The target is a helix-turn-helix protein from Hallerella.

Target sequence: MAILIPLEVMTERPLANRILRDVLIYLRKEQNISQETLAKLSDVSRTHISRLETCAESATLETLSKILQGTGTSWETFGALMEQMQQKQLGNSPLSMVAEPKGPHWSEKL

Starting minibinder sequence: HSSASEEERERLMRALFRMFRVFNNAVRLDMQLRRLARALRRGGGGGGDEEEEEEEEREALEEFLRFAREFAEFMRRMARSADDDD

Predicted structure:
Amino acid sequence: MAILIPLEVMTERPLANRILRDVLIYLRKEQNISQETLAKLSDVSRTHISRLETCAESATLETLSKILQGTGTSWETFGALMEQMQQKQLGNSPLSMVAEPKGPHWSEKL
Amino acid sequence: HSSASEEERERLMRALFRMFRVFNNAVRLDMQLRRLARALRRGGGGGGDEEEEEEEEREALEEFLRFAREFAEFMRRMARSADDDD
Repeated sequence: MAILIPLEVMTERPLANRILRDVLIYLRKEQNISQETLAKLSDVSRTHISRLETCAESATLETLSKILQGTGTSWETFGALMEQMQQKQLGNSPLSMVAEPKGPHWSEKL
Repeated sequence: HSSASEEERERLMRALFRMFRVFNNAVRLDMQLRRLARALRRGGGGGGDEEEEEEEEREALEEFLRFAREFAEFMRRMARSADDDD
């Protein structure tokens, strides 16, 4: 019996990029601002913000720092939002049993 | 006030590690998910794509390692800034 995997998972952008997208959209919408306004506030190009919000690329930590500063968001709030969006992504996926971590074996090197 | 500044920096460092943990989990889960999706495609009529998929996995790992190095550098700069900013 095969595990049910949504077909979108086979063609989707990386999970990390999708989580970041959801957090960035949330932060921008909470402030009720456009991508262009966020770009001005964070000193990040609008094209770059658009690519992050469409999962076309990942962000550097410098870019994230600029966006958080521009939205008045603490790293604590950002981390909590990242966890929330990750839980939503995993909670909506039938892969939670397969994806359930047993422990960070390769991340321990950090 | 020096103590308060140090506590604030410790909170910042903890928040950054929390963010990194989420990111790290997402990369690991994505790699497992892609391996599973590949297995389902091979069961349905695979062939030809195995080398390309291994290349994608290697590139994703390399990108993650690059991000991990950037994270370590960023954390180091944040620690130095706390000492030099005063």

Nothing here was measured experimentally: all structures and binding effects are computational predictions.

The first mutant combined A26V in the binder's first helix with E70P in its second, and was disfavored by the calculation. Neither it nor the starting design could be placed reliably on the target, so contacts offered no explanation. Proline tends to disrupt helices, but its effect was not separated from that of the valine.

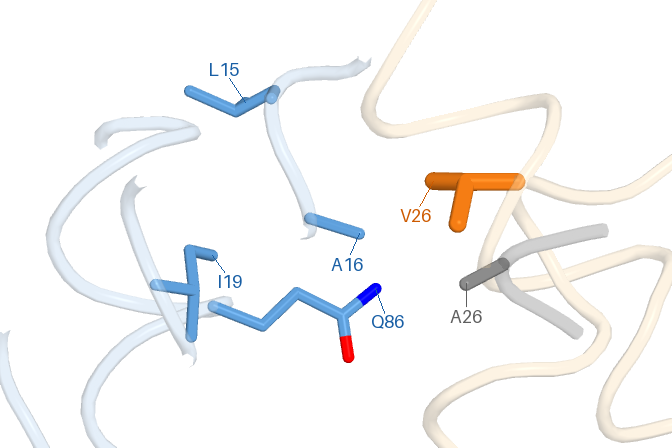
A26V is shown with target Leu15, Ala16, Ile19 and Gln86; in the close-ups, the old side chain is gray, the new one orange and the target's residues blue. Here and below, any dashes link polar atoms that lie close in one sampled model; some don't hold up in repeat predictions, and the text doesn't count them.

A26M alone was predicted to weaken binding relative to the starting design. The longer methionine left the binding mode unresolved, and no particular contact could be blamed.

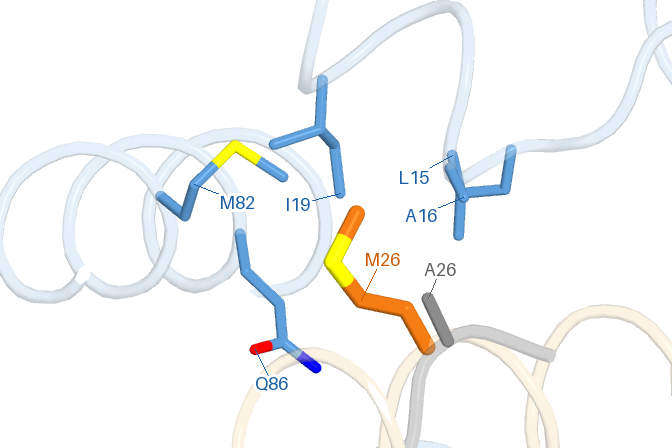
A26M is shown with target Leu15, Ala16, Ile19, Met82 and Gln86.

With R18Y and E70L, computed binding went down. A charged residue on each helix gave way to a more hydrophobic one, but the placement stayed uncertain. The starting design remained the current lead.

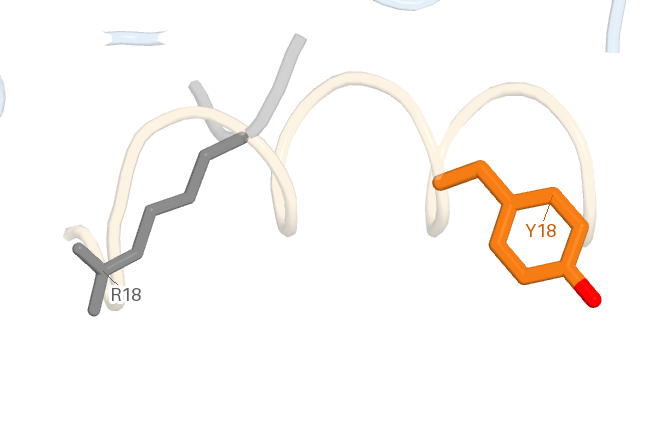
R18Y is shown with the old binder laid onto the new pose and no target residue close enough to draw.

E63D, in the second helix, was strongly favored by the calculation. The binder now adopted a well-defined position on the target, although Asp63 itself only grazed Ser58 in a target loop. Aspartate keeps glutamate's charge on a shorter side chain, and so light a contact did not explain so large a gain. This mutant became the current lead.

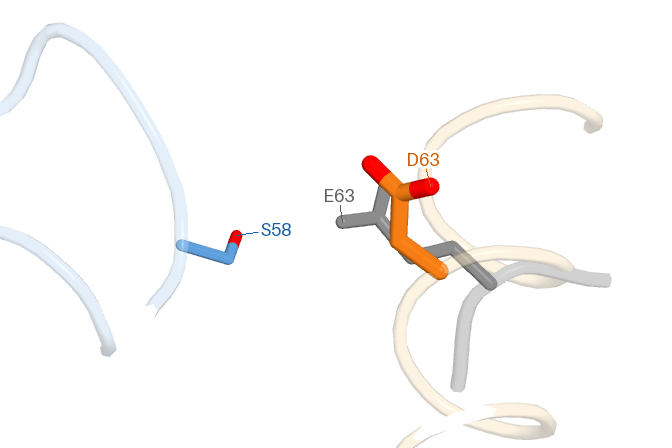
E63D is shown with target Ser58.

Adding L40V and E53R made predicted affinity fall sharply, and the defined binding mode was lost. Binder Leu40 had made no lasting target contact, while Glu53 had rested against target Met10. Either the charge reversal or valine's poorer fit to a helix could have contributed. Both mutations were dropped.

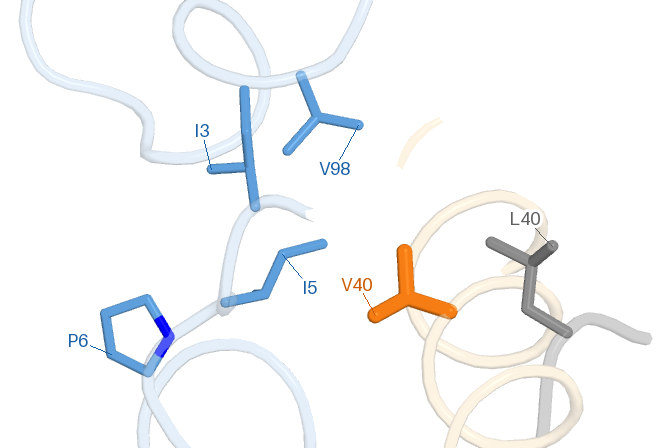
L40V is shown with target Ile3, Ile5, Pro6 and Val98.

A15G with G48R was predicted to strengthen binding. Binder Ala15 had sat against target Trp75 and Glu76, whereas Gly15 only brushed these and Gly79. Position 48, in the second helix, had no persistent target contact before or after. Binder Arg18 also gained contact with target Gly79. Removing the methyl group may have let the helices settle closer, or arginine may have steadied a glycine-rich stretch, but neither mutation was tested alone. Both joined E63D in the current lead.

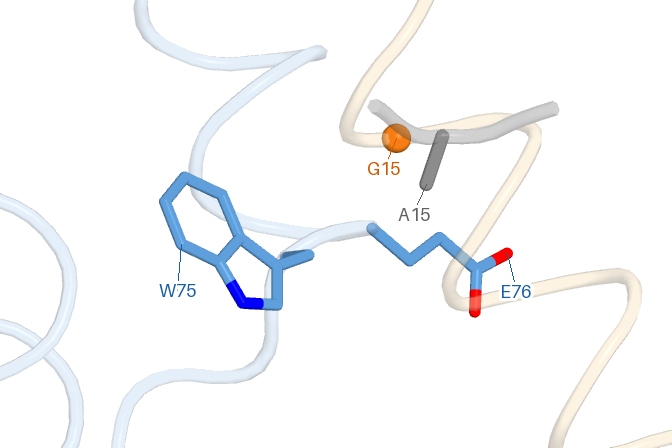
A15G is shown with target Trp75 and Glu76.

The R34F and D49L pair was predicted to be harmful. Binder Arg34 had hydrogen-bonded to the backbone of target Val9 and Glu12 and lain against Val9 and Met10, despite the nearby positive charge of target Arg18. Phe34 kept only the Met10 contact, and position 49 stayed off the interface. Binder Asp30 gained contact with target Pro14 and a hydrogen bond to the Leu15 backbone. The lost arginine hydrogen bonds were a plausible, though not isolated, cause of the decline.

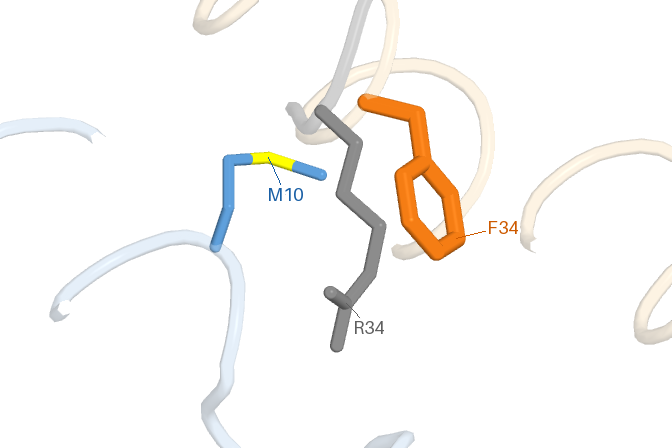
R34F is shown with target Met10, the old binder laid onto the new pose.

F67Q was predicted to weaken binding greatly. Binder Phe67, in the second helix, had nestled against target Thr60, Leu61 and Leu64, but Gln67 held no stable contact. Binder Phe23 also lost target Leu20, and Arg34 lost its contact and hydrogen bond with target Val9. The aromatic ring appeared to anchor the binder on a hydrophobic patch that a polar amide could not cover.

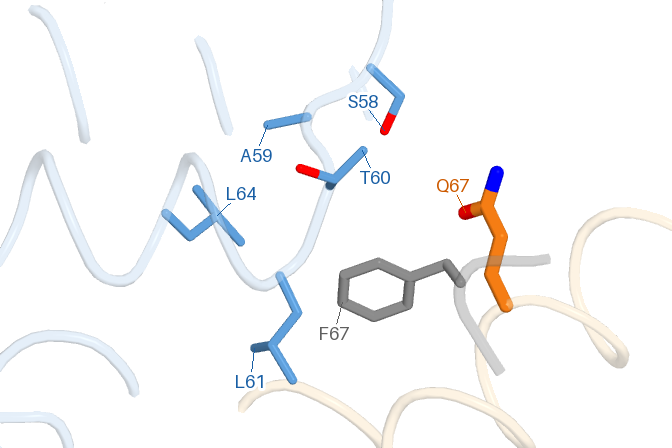
F67Q is shown with target Ser58, Ala59, Thr60, Leu61 and Leu64.

L12E with E70D was predicted to be harmless, leaving computed binding about the same. Binder Glu12 lay against target Trp75 as leucine had. Asp70 retained glutamate's contacts with target Thr60 and Leu61 and its hydrogen bond to the Leu61 backbone, but not the one to Glu62. Binder Met19 gained target Leu61, while Arg34 no longer leaned on target Val9. The pair seemed tolerated but was not carried forward.

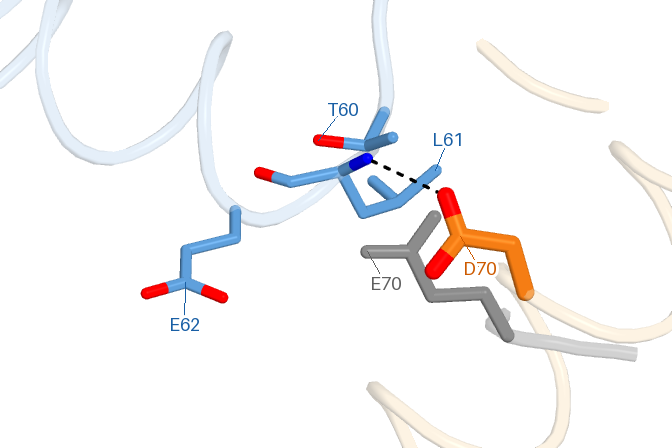
E70D is shown with target Thr60, Leu61 and Glu62.

Predicted affinity fell with L29H, in the first helix. Binder Leu29 had only skimmed target Leu15 and Leu90; histidine engaged both, reached Leu95 and hydrogen-bonded to Ser93. Binder Met19 gained target Leu61, and Asp30 bonded to the target's Leu15 backbone. However, binder Phe23 lost target Leu20, and Arg34 lost its contact and hydrogen bond with target Val9. The local gains may have shifted the helix at the expense of more valuable interactions.

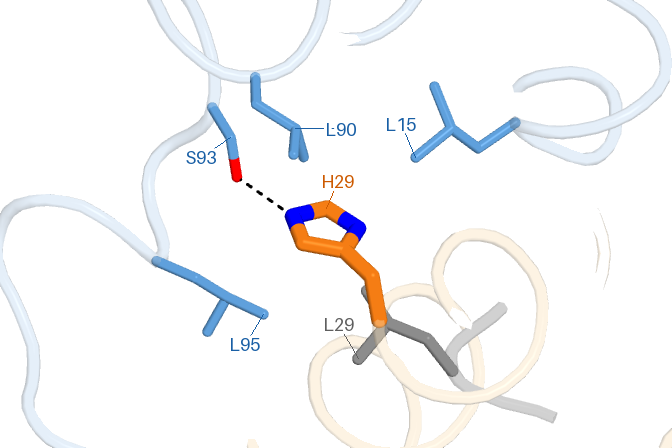
L29H is shown with target Leu15, Leu90, Ser93 and Leu95.

R18K combined with L29H was disfavored relative to the current lead. Lys18 preserved arginine's salt bridge to target Glu83 and its contact with Gly79, while trading Ala80 for packing against Glu83. His29 made the same contacts as before, accompanied by the same gains and losses elsewhere, and binder Leu33 additionally met target Pro94. Since L29H was unfavorable by itself, lysine could not be blamed, though it did not rescue the mutant.

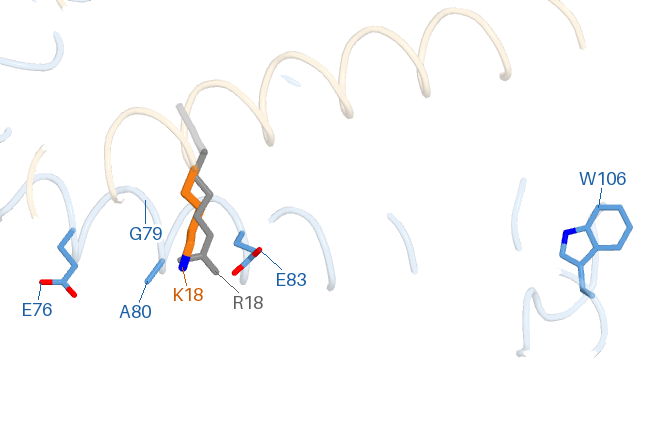
R18K is shown with target Glu76, Gly79, Ala80, Glu83 and Trp106.

F23Y lowered computed binding. Binder Phe23, in the first helix, had fitted among target Ala16, Leu20, Leu64 and Met82, and tyrosine kept only Ala16. Binder Met19, Val22 and Phe67 also lost target Trp75, Ile19 and Leu64, respectively. The added hydroxyl probably found neither room nor a polar partner in this hydrophobic pocket, loosening the surrounding interface.

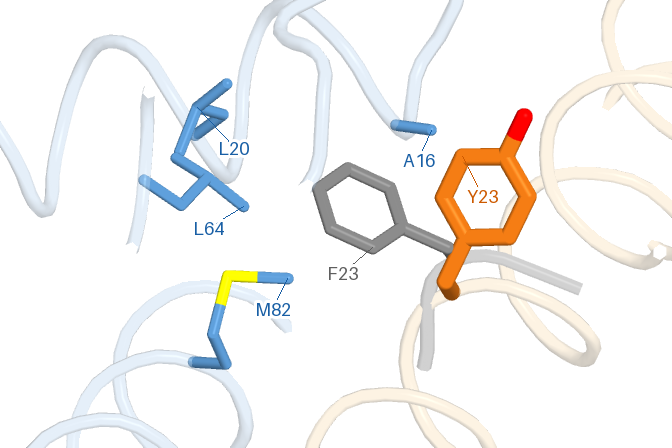
F23Y is shown with target Ala16, Leu20, Leu64 and Met82.

G15V together with L16F was heavily disfavored by the calculation. Binder Gly15 had passed close to target Trp75, Glu76 and Gly79, and Leu16 had rested on Trp75. With both enlarged, the binder had no reliable placement. Crowding around Trp75 was a reasonable inference, although either mutation could have been responsible.

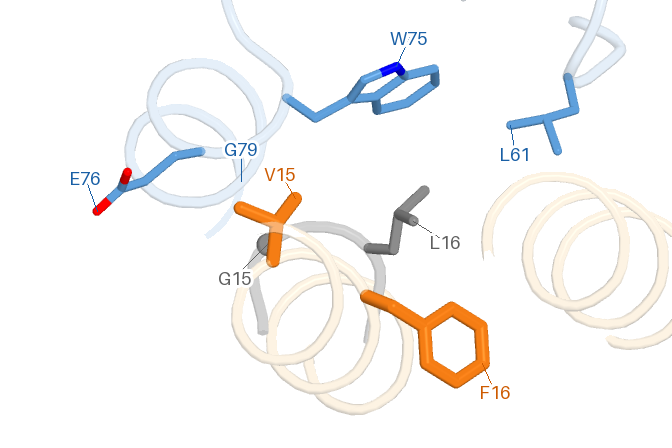
G15V and L16F are shown with target Leu61, Trp75, Glu76 and Gly79.

F67D caused a steep drop in predicted affinity. The ring that had covered target Thr60, Leu61 and Leu64 became a short carboxylate, and the binding mode dissolved. Burying a charge against leucines is costly, and together with F67Q this suggested that the position needed a large nonpolar side chain.

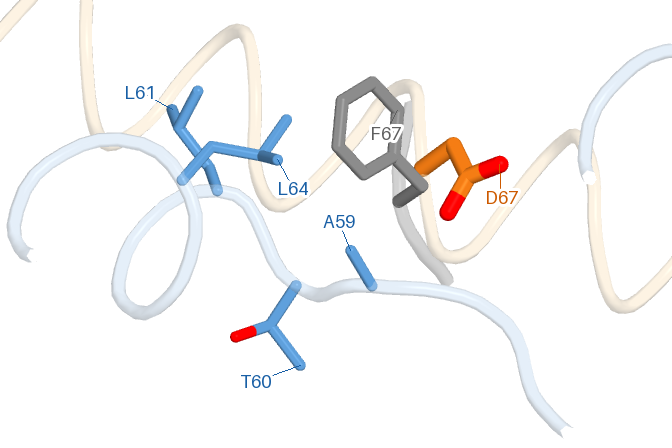
F67D is shown with target Ala59, Thr60, Leu61 and Leu64, the mutant laid onto the earlier design's pose.

M19Q with F71L was predicted to be very harmful. Binder Met19 had lain against target Trp75 and Phe78, whereas Phe71 had only glanced off target Leu61. The mutant could not be positioned with any certainty. Glutamine is similar to methionine in length but likely too polar for that aromatic surface, and shrinking Phe71 may also have disturbed the binder's own packing.

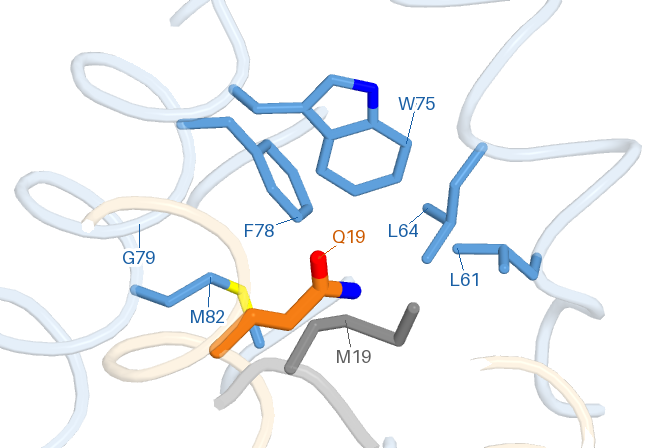
M19Q is shown with target Leu61, Leu64, Trp75, Phe78, Gly79 and Met82.

Computed binding went down with E53L. Leucine touched target Met10 just as glutamate had, and binder Arg21 gained a salt bridge to target Glu83. These contacts did not account for the decline.

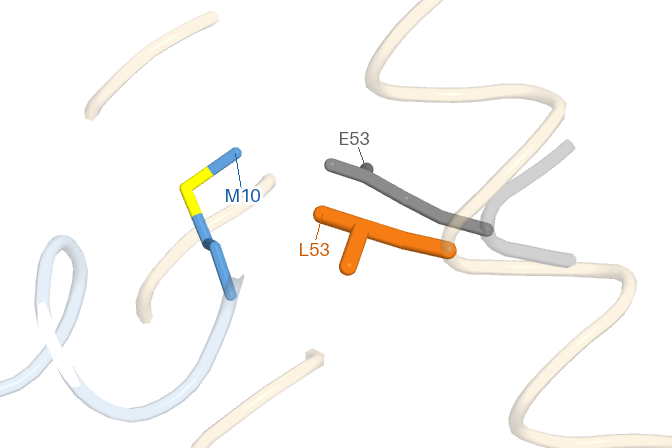
E53L is shown with target Met10.

M19Q paired with F71T was predicted to weaken binding severely. The placement again became uncertain once the methionine beside target Trp75 and Phe78 and the ring near target Leu61 were replaced. M19Q was common to both mutants, but each also removed Phe71, so the cause remained unassigned.

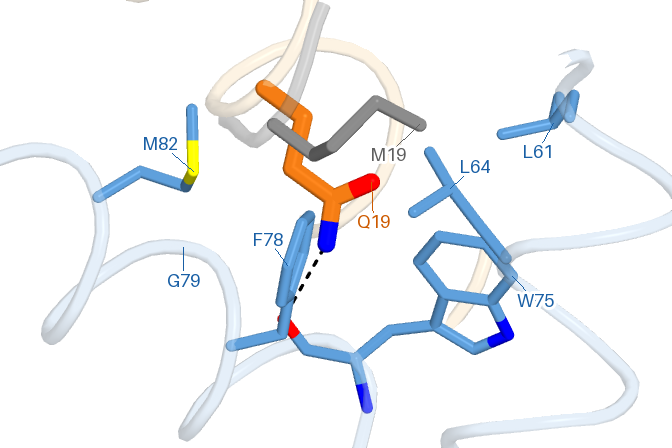
M19Q is shown with target Leu61, Leu64, Trp75, Phe78, Gly79 and Met82.

The best design overall carried A15G, G48R and E63D. It was strongly favored over the starting design by the calculation and had a well-defined predicted interface.

Final sequence: HSSASEEERERLMRGLFRMFRVFNNAVRLDMQLRRLARALRRGGGGGRDEEEEEEEEREALEDFLRFAREFAEFMRRMARSADDDD

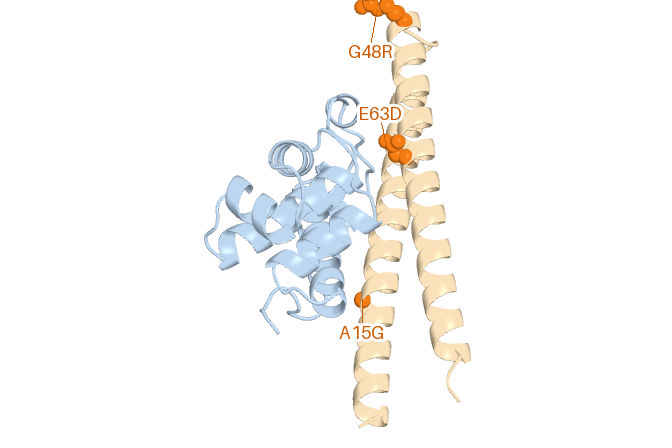
The whole final complex is shown with the target pale blue, the binder pale orange and the side chains that differ from the start as orange spheres.

Overall, the predictions favored a binder that covered the target's hydrophobic helical surface with closely fitting nonpolar side chains. The clearest cases were binder Phe23, against target Ala16, Leu20, Leu64 and Met82, and binder Phe67, against target Thr60, Leu61 and Leu64. Binder Leu16 and Met19 on target Trp75, with a small residue at binder position 15, fitted the same pattern, though the evidence came from paired mutations.

Around this core, the favored design used binder Arg18 for a salt bridge to target Glu83, Arg34 for hydrogen bonds to the backbone of target Val9 and Glu12, and an acidic residue at position 70 for the target backbone at Leu61. Aspartate was strongly preferred to glutamate at binder position 63, and glutamate to leucine at 53, for reasons the contacts left open. The predictions argued against polar or charged residues at binder position 67, a hydroxyl at 23, added bulk at 15 and 16 together, and replacing Met19 and Phe71 together. They also disfavored His29, whose extra contacts came with losses elsewhere in the interface.